# Designing a nanobody against molybdopterin converting factor small subunit

The target was the molybdopterin converting factor small subunit from Actinomycetes, possibly just one domain of it.

Target sequence: MTLSIRFFAGAAAAAGHETEELSLTGPQTLGELVSTLGDRDPALARVLTAASFLVDGVAARPGDVLHDGATLDVLPPFAGG

Starting nanobody, numbered sequentially along the chain: DVQLVESGGGLVQPGGSLRLSCAASESIFSGNAMAWYRQGPGEQRELVAVIAIDGEPHYADSVKGRFTISRDNAKNMVYLLMSNLRPEDTAVYYCNRLGGEPWGQGTQVTVSS

Modelled complex:
């Protein structure tokens, strides 16, 4: 399956890029994907623990299964810091 | 051929309020999360607030508690209510679908005594 990931604001700085295409061998939940992304780099992992996520523009939860061709938006922590 | 029209900016004193409006074409608005961005003098455009398709708002730390984003799906409108404005909020404010192009002309907000 293929996902398009868009990192915004501080999440883009932590990820090192604004957009990414990710190919996976099977379906994943949002939580599993977030864990995989966080394993890349501790700075990214910290941002992801507090980030909000949209899947195809709709607020998403860790248990939501990601579909092929989905767009994931990573919104930085908006709470006071 | 109006794709994005931002309005409601102006000159306001610190502590003041403004309400920005965004008229978007259906192709930009429908089926998309919408966002407000801003660009201050000599700065990069930055994300300020996002409103998901289902109405869930998200805000940058610098504006949380002071700004309120909303959307009117029947009219393809997005709004930004700005309260307790500070000089550092001075910028051109832009509306768009999250992560999208093209950009409108924006609306200038100036917070100065």
């Amino acid at each position: 399956m293929t996902l398009s990931i868009r990192f915004f604001a501080g999440a883009a700085a932590a990820a090192g890029h604004e957009t990414e295409e990710l190919s996976l061998t099977g379906p994943q939940t949002l939580g599993e994907l977030v864990s995989t992304l966080g394993d890349r780099d501790p700075a990214l992992a910290r941002v992801l623990t507090a980030a909000s996520f949209l899947v195809d523009g709709v607020a998403a939860r860790p248990g939501d299964v990601l579909h092929d061709g989905a767009t994931l938006d990573v919104l930085p922590p908006f709470a006071g810091g | 051929d109006v794709q994005l029209v931002e309005s409601g900016g102006g000159l306001v004193q610190p502590g003041g309020s403004l309400r920005l409006s965004c008229a978007a074409s259906e192709s930009i608005f429908s089926g998309n999360a919408m966002a407000w961005y801003r660009q201050g003098p000599g700065e990069q455009r930055e994300l300020v607030a996002v409103i998901a398709i289902d109405g869930e708002p998200h805000y940058a730390d610098s504006v949380k508690g002071r700004f309120t984003i909303s959307r009117d799906n029947a009219k393809n409108m997005v709004y930004l209510l700005m309260s307790n404005l500070r000089p550092e909020d001075t910028a051109v404010y832009y509306c768009n679908r999250l992560g999208g192009e093209p950009w409108g002309q924006g609306t200038q907000v100036t917070v100065s005594s």

All structures and binding outcomes here are predictions, with no affinity measurements behind them.

## A33S/V50Q/G99L

The nanobody's Val50, in CDR2, packed against target Leu75. Ala33 in CDR1 grazed target Leu54 and Gly57, and Gly99 in CDR3 grazed Arg6 and Phe8. With all three replaced, predicted affinity fell sharply and no reliable binding mode emerged. A polar glutamine may suit Leu75 poorly, but the substitutions could not be separated.

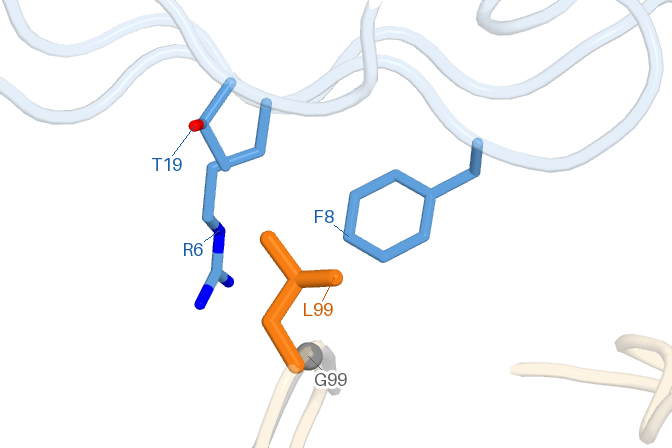
G99L is overlaid on the earlier pose near target Arg6 and Phe8, with the old side chain gray, the new one orange and target residues blue. Each close-up shows one of several predicted models, with close polar atoms joined by dashes; some don't hold up in repeat predictions, and the text doesn't count them.

## A52E/I53G/D54Y

In CDR2, Ala52 lightly touched target Leu54, Gly57 and Ala59. Ile53 made a backbone-to-backbone hydrogen bond with target Gly57 and packed on Gly57 and Val58, while Asp54 also rested on Val58. The combination was predicted to be severely damaging and gave no dependable pose. Crowding at 52 and lost packing at 53 were both plausible causes.

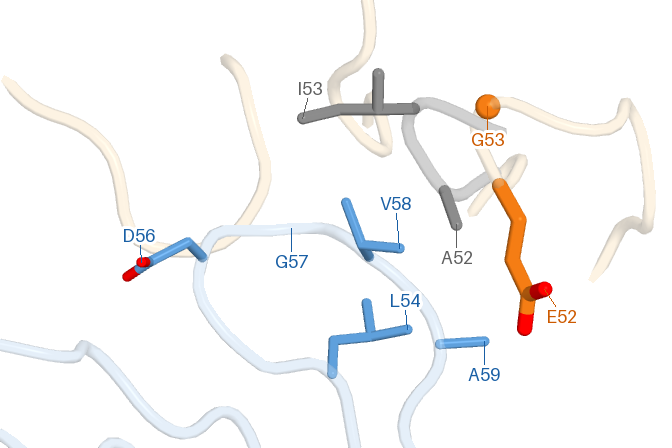
I53G and A52E are shown beside target Leu54, Gly57, Val58 and Ala59.

## A52W/H58W/L98N

Besides the lightly engaged Ala52, this design changed CDR2's His58, which lay against target Leu75, and CDR3's Leu98, which packed on target Phe8, Asp73 and Leu75 and hydrogen-bonded to Arg6 through its backbone. The modelled interface deteriorated badly, leaving the nanobody's placement uncertain. Either tryptophan may have been too bulky, or asparagine too polar.

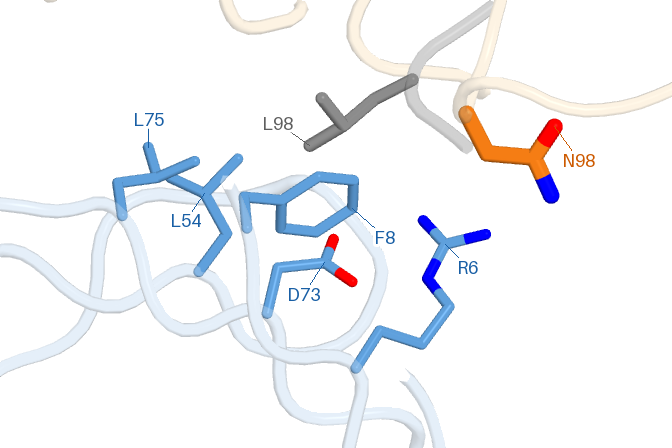
L98N is laid onto the earlier pose among target Arg6, Phe8, Asp73 and Leu75.

## L98W

Here Leu98 alone was changed, at its seat on target Phe8, Asp73 and Leu75. Predicted affinity was far lower, with no convincing complex. Since tryptophan is also hydrophobic, the site probably selected for size and shape as well.

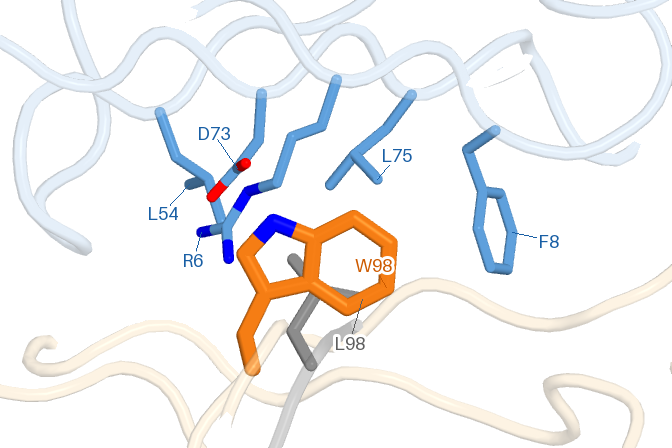
L98W is drawn with target Arg6, Phe8, Asp73 and Leu75.

## L98M

Methionine next took the place of the same leucine beside target Phe8. The substitution was predicted to be harmful. Met98 kept the backbone bond to Arg6 and the Phe8 contact but no longer packed on Asp73 or Leu75, suggesting that an unbranched chain filled the space less well.

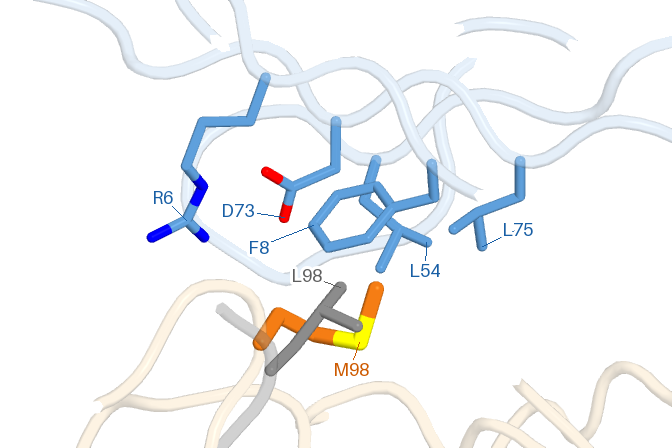
L98M appears against target Arg6, Phe8, Asp73 and Leu75.

## H58Y

The nanobody's His58 had packed only on target Leu75. With tyrosine there, predicted affinity rose, and this design became the current lead. Tyr58 retained Leu75 and added target Ser52 and Leu54, so its longer aromatic side chain probably covered more of the strand surface.

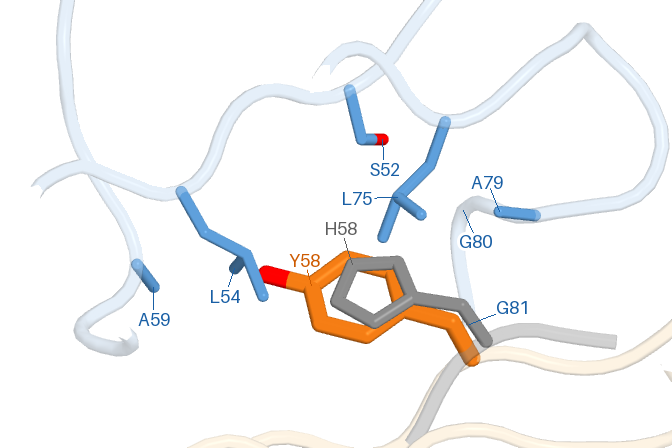
H58Y is shown with target Ser52, Leu54 and Leu75.

## D54E

This substitution lengthened CDR2's Asp54, which leaned on target Val58. It was predicted to be tolerated, with essentially no change, and was not carried forward. Glu54 kept the Val58 contact and hydrogen-bonded to the backbone of target Ala59. Such a bond may gain little when water can satisfy both partners.

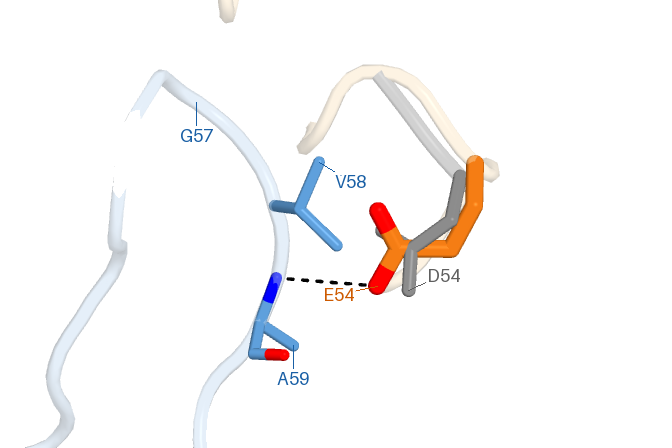
D54E is seen next to target Gly57, Val58 and Ala59.

## Y58W/L98Q/G99R

In the current lead, Tyr58 covered target Ser52, Leu54 and Leu75. Leu98 packed on Phe8 and Asp73 with its backbone bonded to Arg6, and Gly99 brushed Arg6 and Phe8. Replacing all three sent predicted affinity down steeply, and no trustworthy pose remained. Losing leucine was a likely contributor, and the new arginine may have repelled target Arg6.

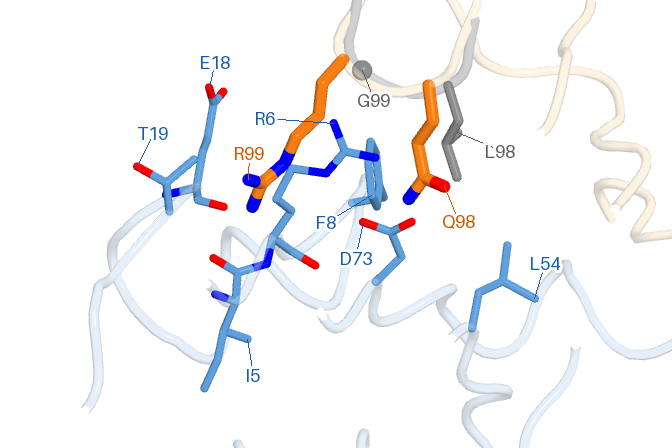
L98Q and G99R are superimposed on the earlier pose near target Arg6, Phe8 and Asp73.

## A52P/I53Y/P57I

Within CDR2, Ala52 skimmed the target, Ile53 held target Gly57 and Val58, and Pro57 had no stable contact. This design was predicted to be very harmful and could not be placed with confidence. Removing one proline and adding another could have reshaped the loop, though the bulky Tyr53 was also suspect.

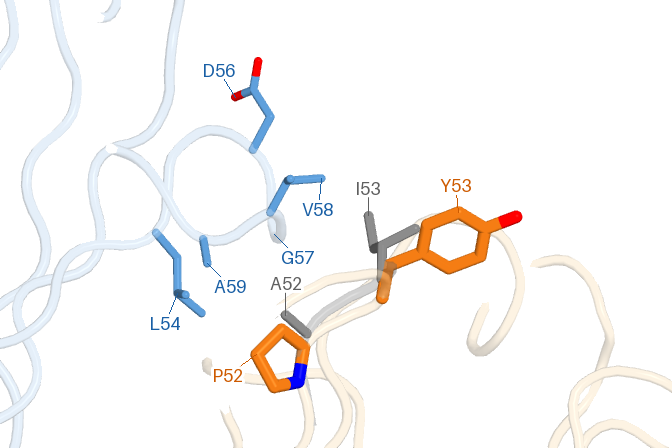
I53Y and A52P are drawn beside target Leu54, Gly57, Val58 and Ala59.

## A33G

This substitution removed the methyl group of CDR1's Ala33, which just reached target Leu54 and Gly57. The modelled interface deteriorated. Gly33 grazed only Gly57, although the nanobody's Ala52 now packed on Leu54. The methyl probably filled a small gap or steadied the backbone.

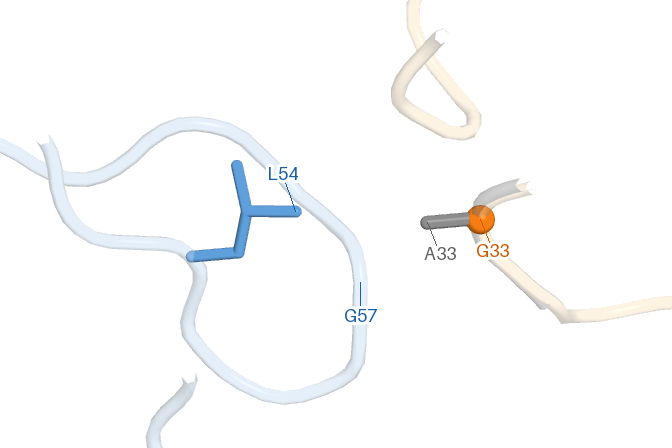
A33G is shown with target Leu54 and Gly57.

## L98R

Arginine replaced Leu98, which packed on target Phe8 and Asp73 and bonded to Arg6. Predicted affinity dropped a long way, and no credible pose was found. A salt bridge to Asp73 was conceivable, but a long, charged chain presumably fitted the leucine's space poorly and brought like charge near Arg6.

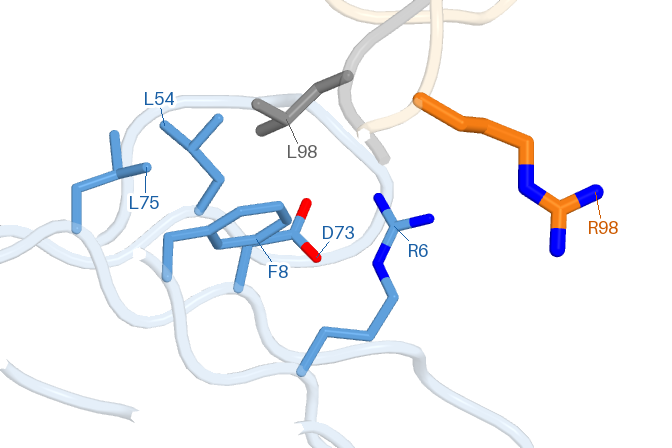
L98R is placed on the earlier pose among target Arg6, Phe8, Asp73 and Leu75.

## A52S/Y59I/E101R

In CDR2, Ala52 grazed target Leu54, Gly57 and Ala59, and Tyr59 grazed Phe78 and Ala79. Glu101 in CDR3 made no steady contact. Together the substitutions were predicted to be advantageous, and this design, which retained Tyr58, became the current lead.

The nanobody's Ser52 kept the same light contacts, Ile59 brushed only Phe78, and Arg101 had no lasting partner. The gains were in the framework, where Arg38 hydrogen-bonded to the backbone of target Gly80, and Glu46 packed on Gly80 and bonded to the Gly81 backbone. The target's tail may have settled differently, but the contacts did not reveal which substitution was responsible.

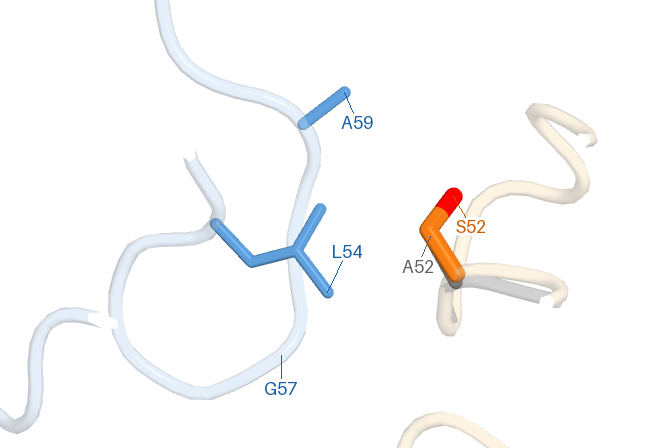
A52S is pictured near target Leu54, Gly57 and Ala59.

## A33E/D54K/I59K

The nanobody's Ala33 lay lightly against target Leu54 and Gly57, and Ile59 against Phe78. Asp54 packed on Val58 and by now also bonded to the Ala59 backbone. With these three changed, predicted affinity was much lower and the binding mode unresolved. Each substitution put a long, charged side chain near nonpolar target residues, so any could have contributed.

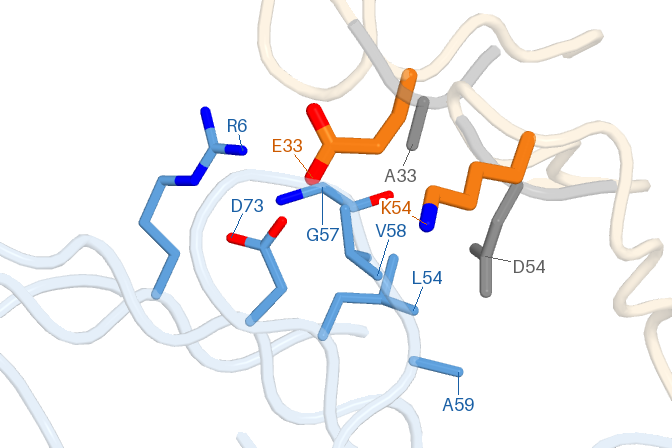
D54K and A33E are shown with target Leu54, Gly57, Val58 and Ala59.

## I53V/D54G/Y58H

This design shortened three CDR2 residues: Ile53 on target Gly57 and Val58, Asp54 on Val58 and Ala59, and Tyr58 on Ser52, Leu54 and Leu75. The modelled interface deteriorated greatly. Val53 held only Gly57, Gly54 had no steady contact, and His58 reached only Leu75. The nanobody's Val50 picked up Phe78, but Arg38 and Glu46 let go of Gly80, and Glu56 left Ala59. The cumulative loss of packing was the likely cause.

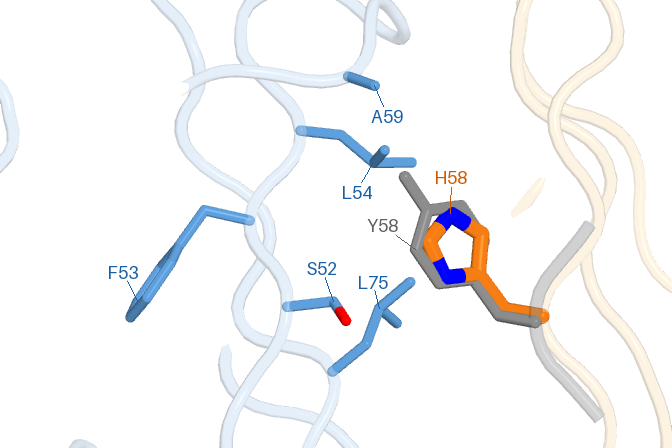
Y58H is drawn against target Ser52, Leu54 and Leu75.

## I53S

The nanobody's Ile53, backbone-bonded to target Gly57 and packed on Gly57 and Val58, became serine. Predicted affinity fell. Ser53 kept the backbone bond and added a side-chain bond to the Gly57 backbone, but lost the packing. Tyr58 gained target Phe78, while Arg38 and Glu46 released the tail. An extra hydrogen bond apparently could not replace isoleucine's nonpolar fit.

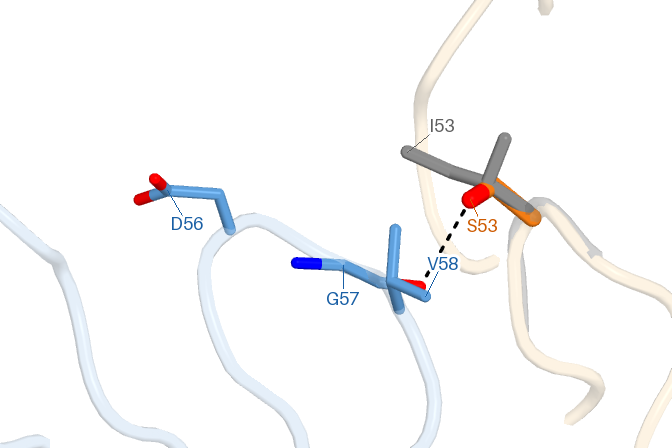
I53S appears beside target Asp56, Gly57 and Val58.

## S52T/E56N/I59Y

In CDR2, Ser52 grazed target Leu54, Gly57 and Ala59, Glu56 packed on Ala59, and Ile59 brushed Phe78. The combination was predicted to be highly damaging. Thr52 packed on Leu54 and Val50 gained Phe78, but Asn56 scarcely reached Ala59, Tyr59 still only brushed Phe78, and Arg38 and Glu46 lost the tail. Threonine's extra methyl or the restored tyrosine may have shifted the fit, though neither was tested alone.

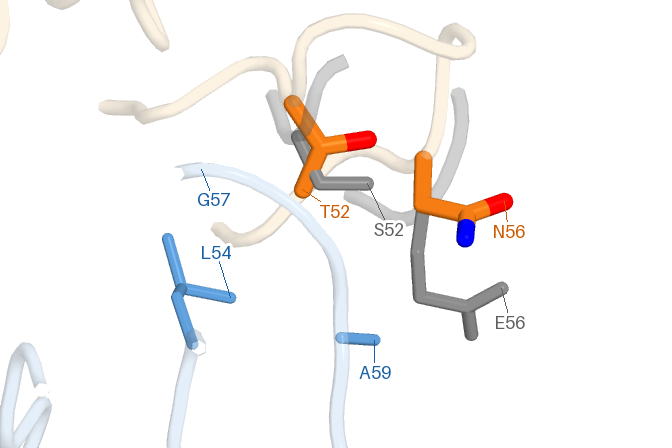
S52T and E56N are shown near target Leu54, Gly57 and Ala59.

## A52S/H58Y/Y59I/E101R

The best design carried these four substitutions. Its predicted affinity was far higher than at the start, although its modelled interface was only moderately certain.

Final nanobody: DVQLVESGGGLVQPGGSLRLSCAASESIFSGNAMAWYRQGPGEQRELVAVISIDGEPYIADSVKGRFTISRDNAKNMVYLLMSNLRPEDTAVYYCNRLGGRPWGQGTQVTVSS

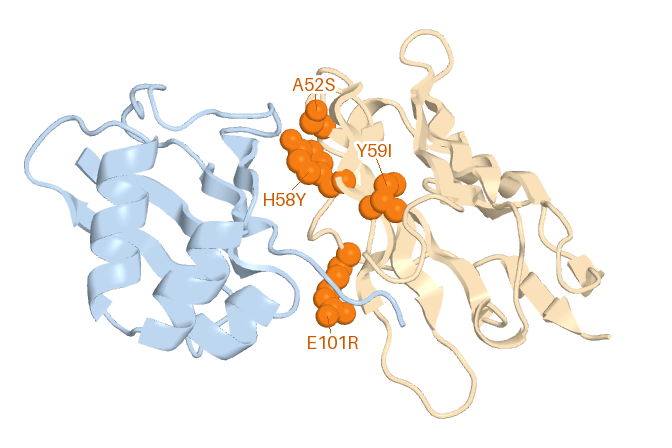
The whole final complex is shown with the target pale blue, the nanobody pale orange and the side chains changed from the start as orange spheres.

## What the predictions favor for this target

The predictions favored well-fitted nonpolar or aromatic side chains at three nanobody positions. Leucine at 98 sat on target Phe8 and Asp73 with its backbone bonded to Arg6. Tyrosine at 58 spanned target Ser52, Leu54 and Leu75, the last shared with the nanobody's Val50. Isoleucine at 53 packed on target Gly57 and Val58 while bonding backbone to backbone.

Around these, the models preferred small residues: alanine over glycine at 33, and alanine or serine at 52. Either aspartate or glutamate served at 54, and Glu56 rested on target Ala59. The framework held the target's tail, with Leu47 and Ala60 packing on Phe78, and Arg38, Glu46, Asp61 and Ser62 hydrogen-bonding to the backbone from Phe78 to Gly81.

The predictions argued against replacing Leu98 or trading Ile53's packing for a polar contact. Larger residues at 33, 52 and 99 also looked risky, although they were tested only in combinations. Added positive charge near target Arg6 deserved similar caution, as the nanobody's Arg97 already lay close to it.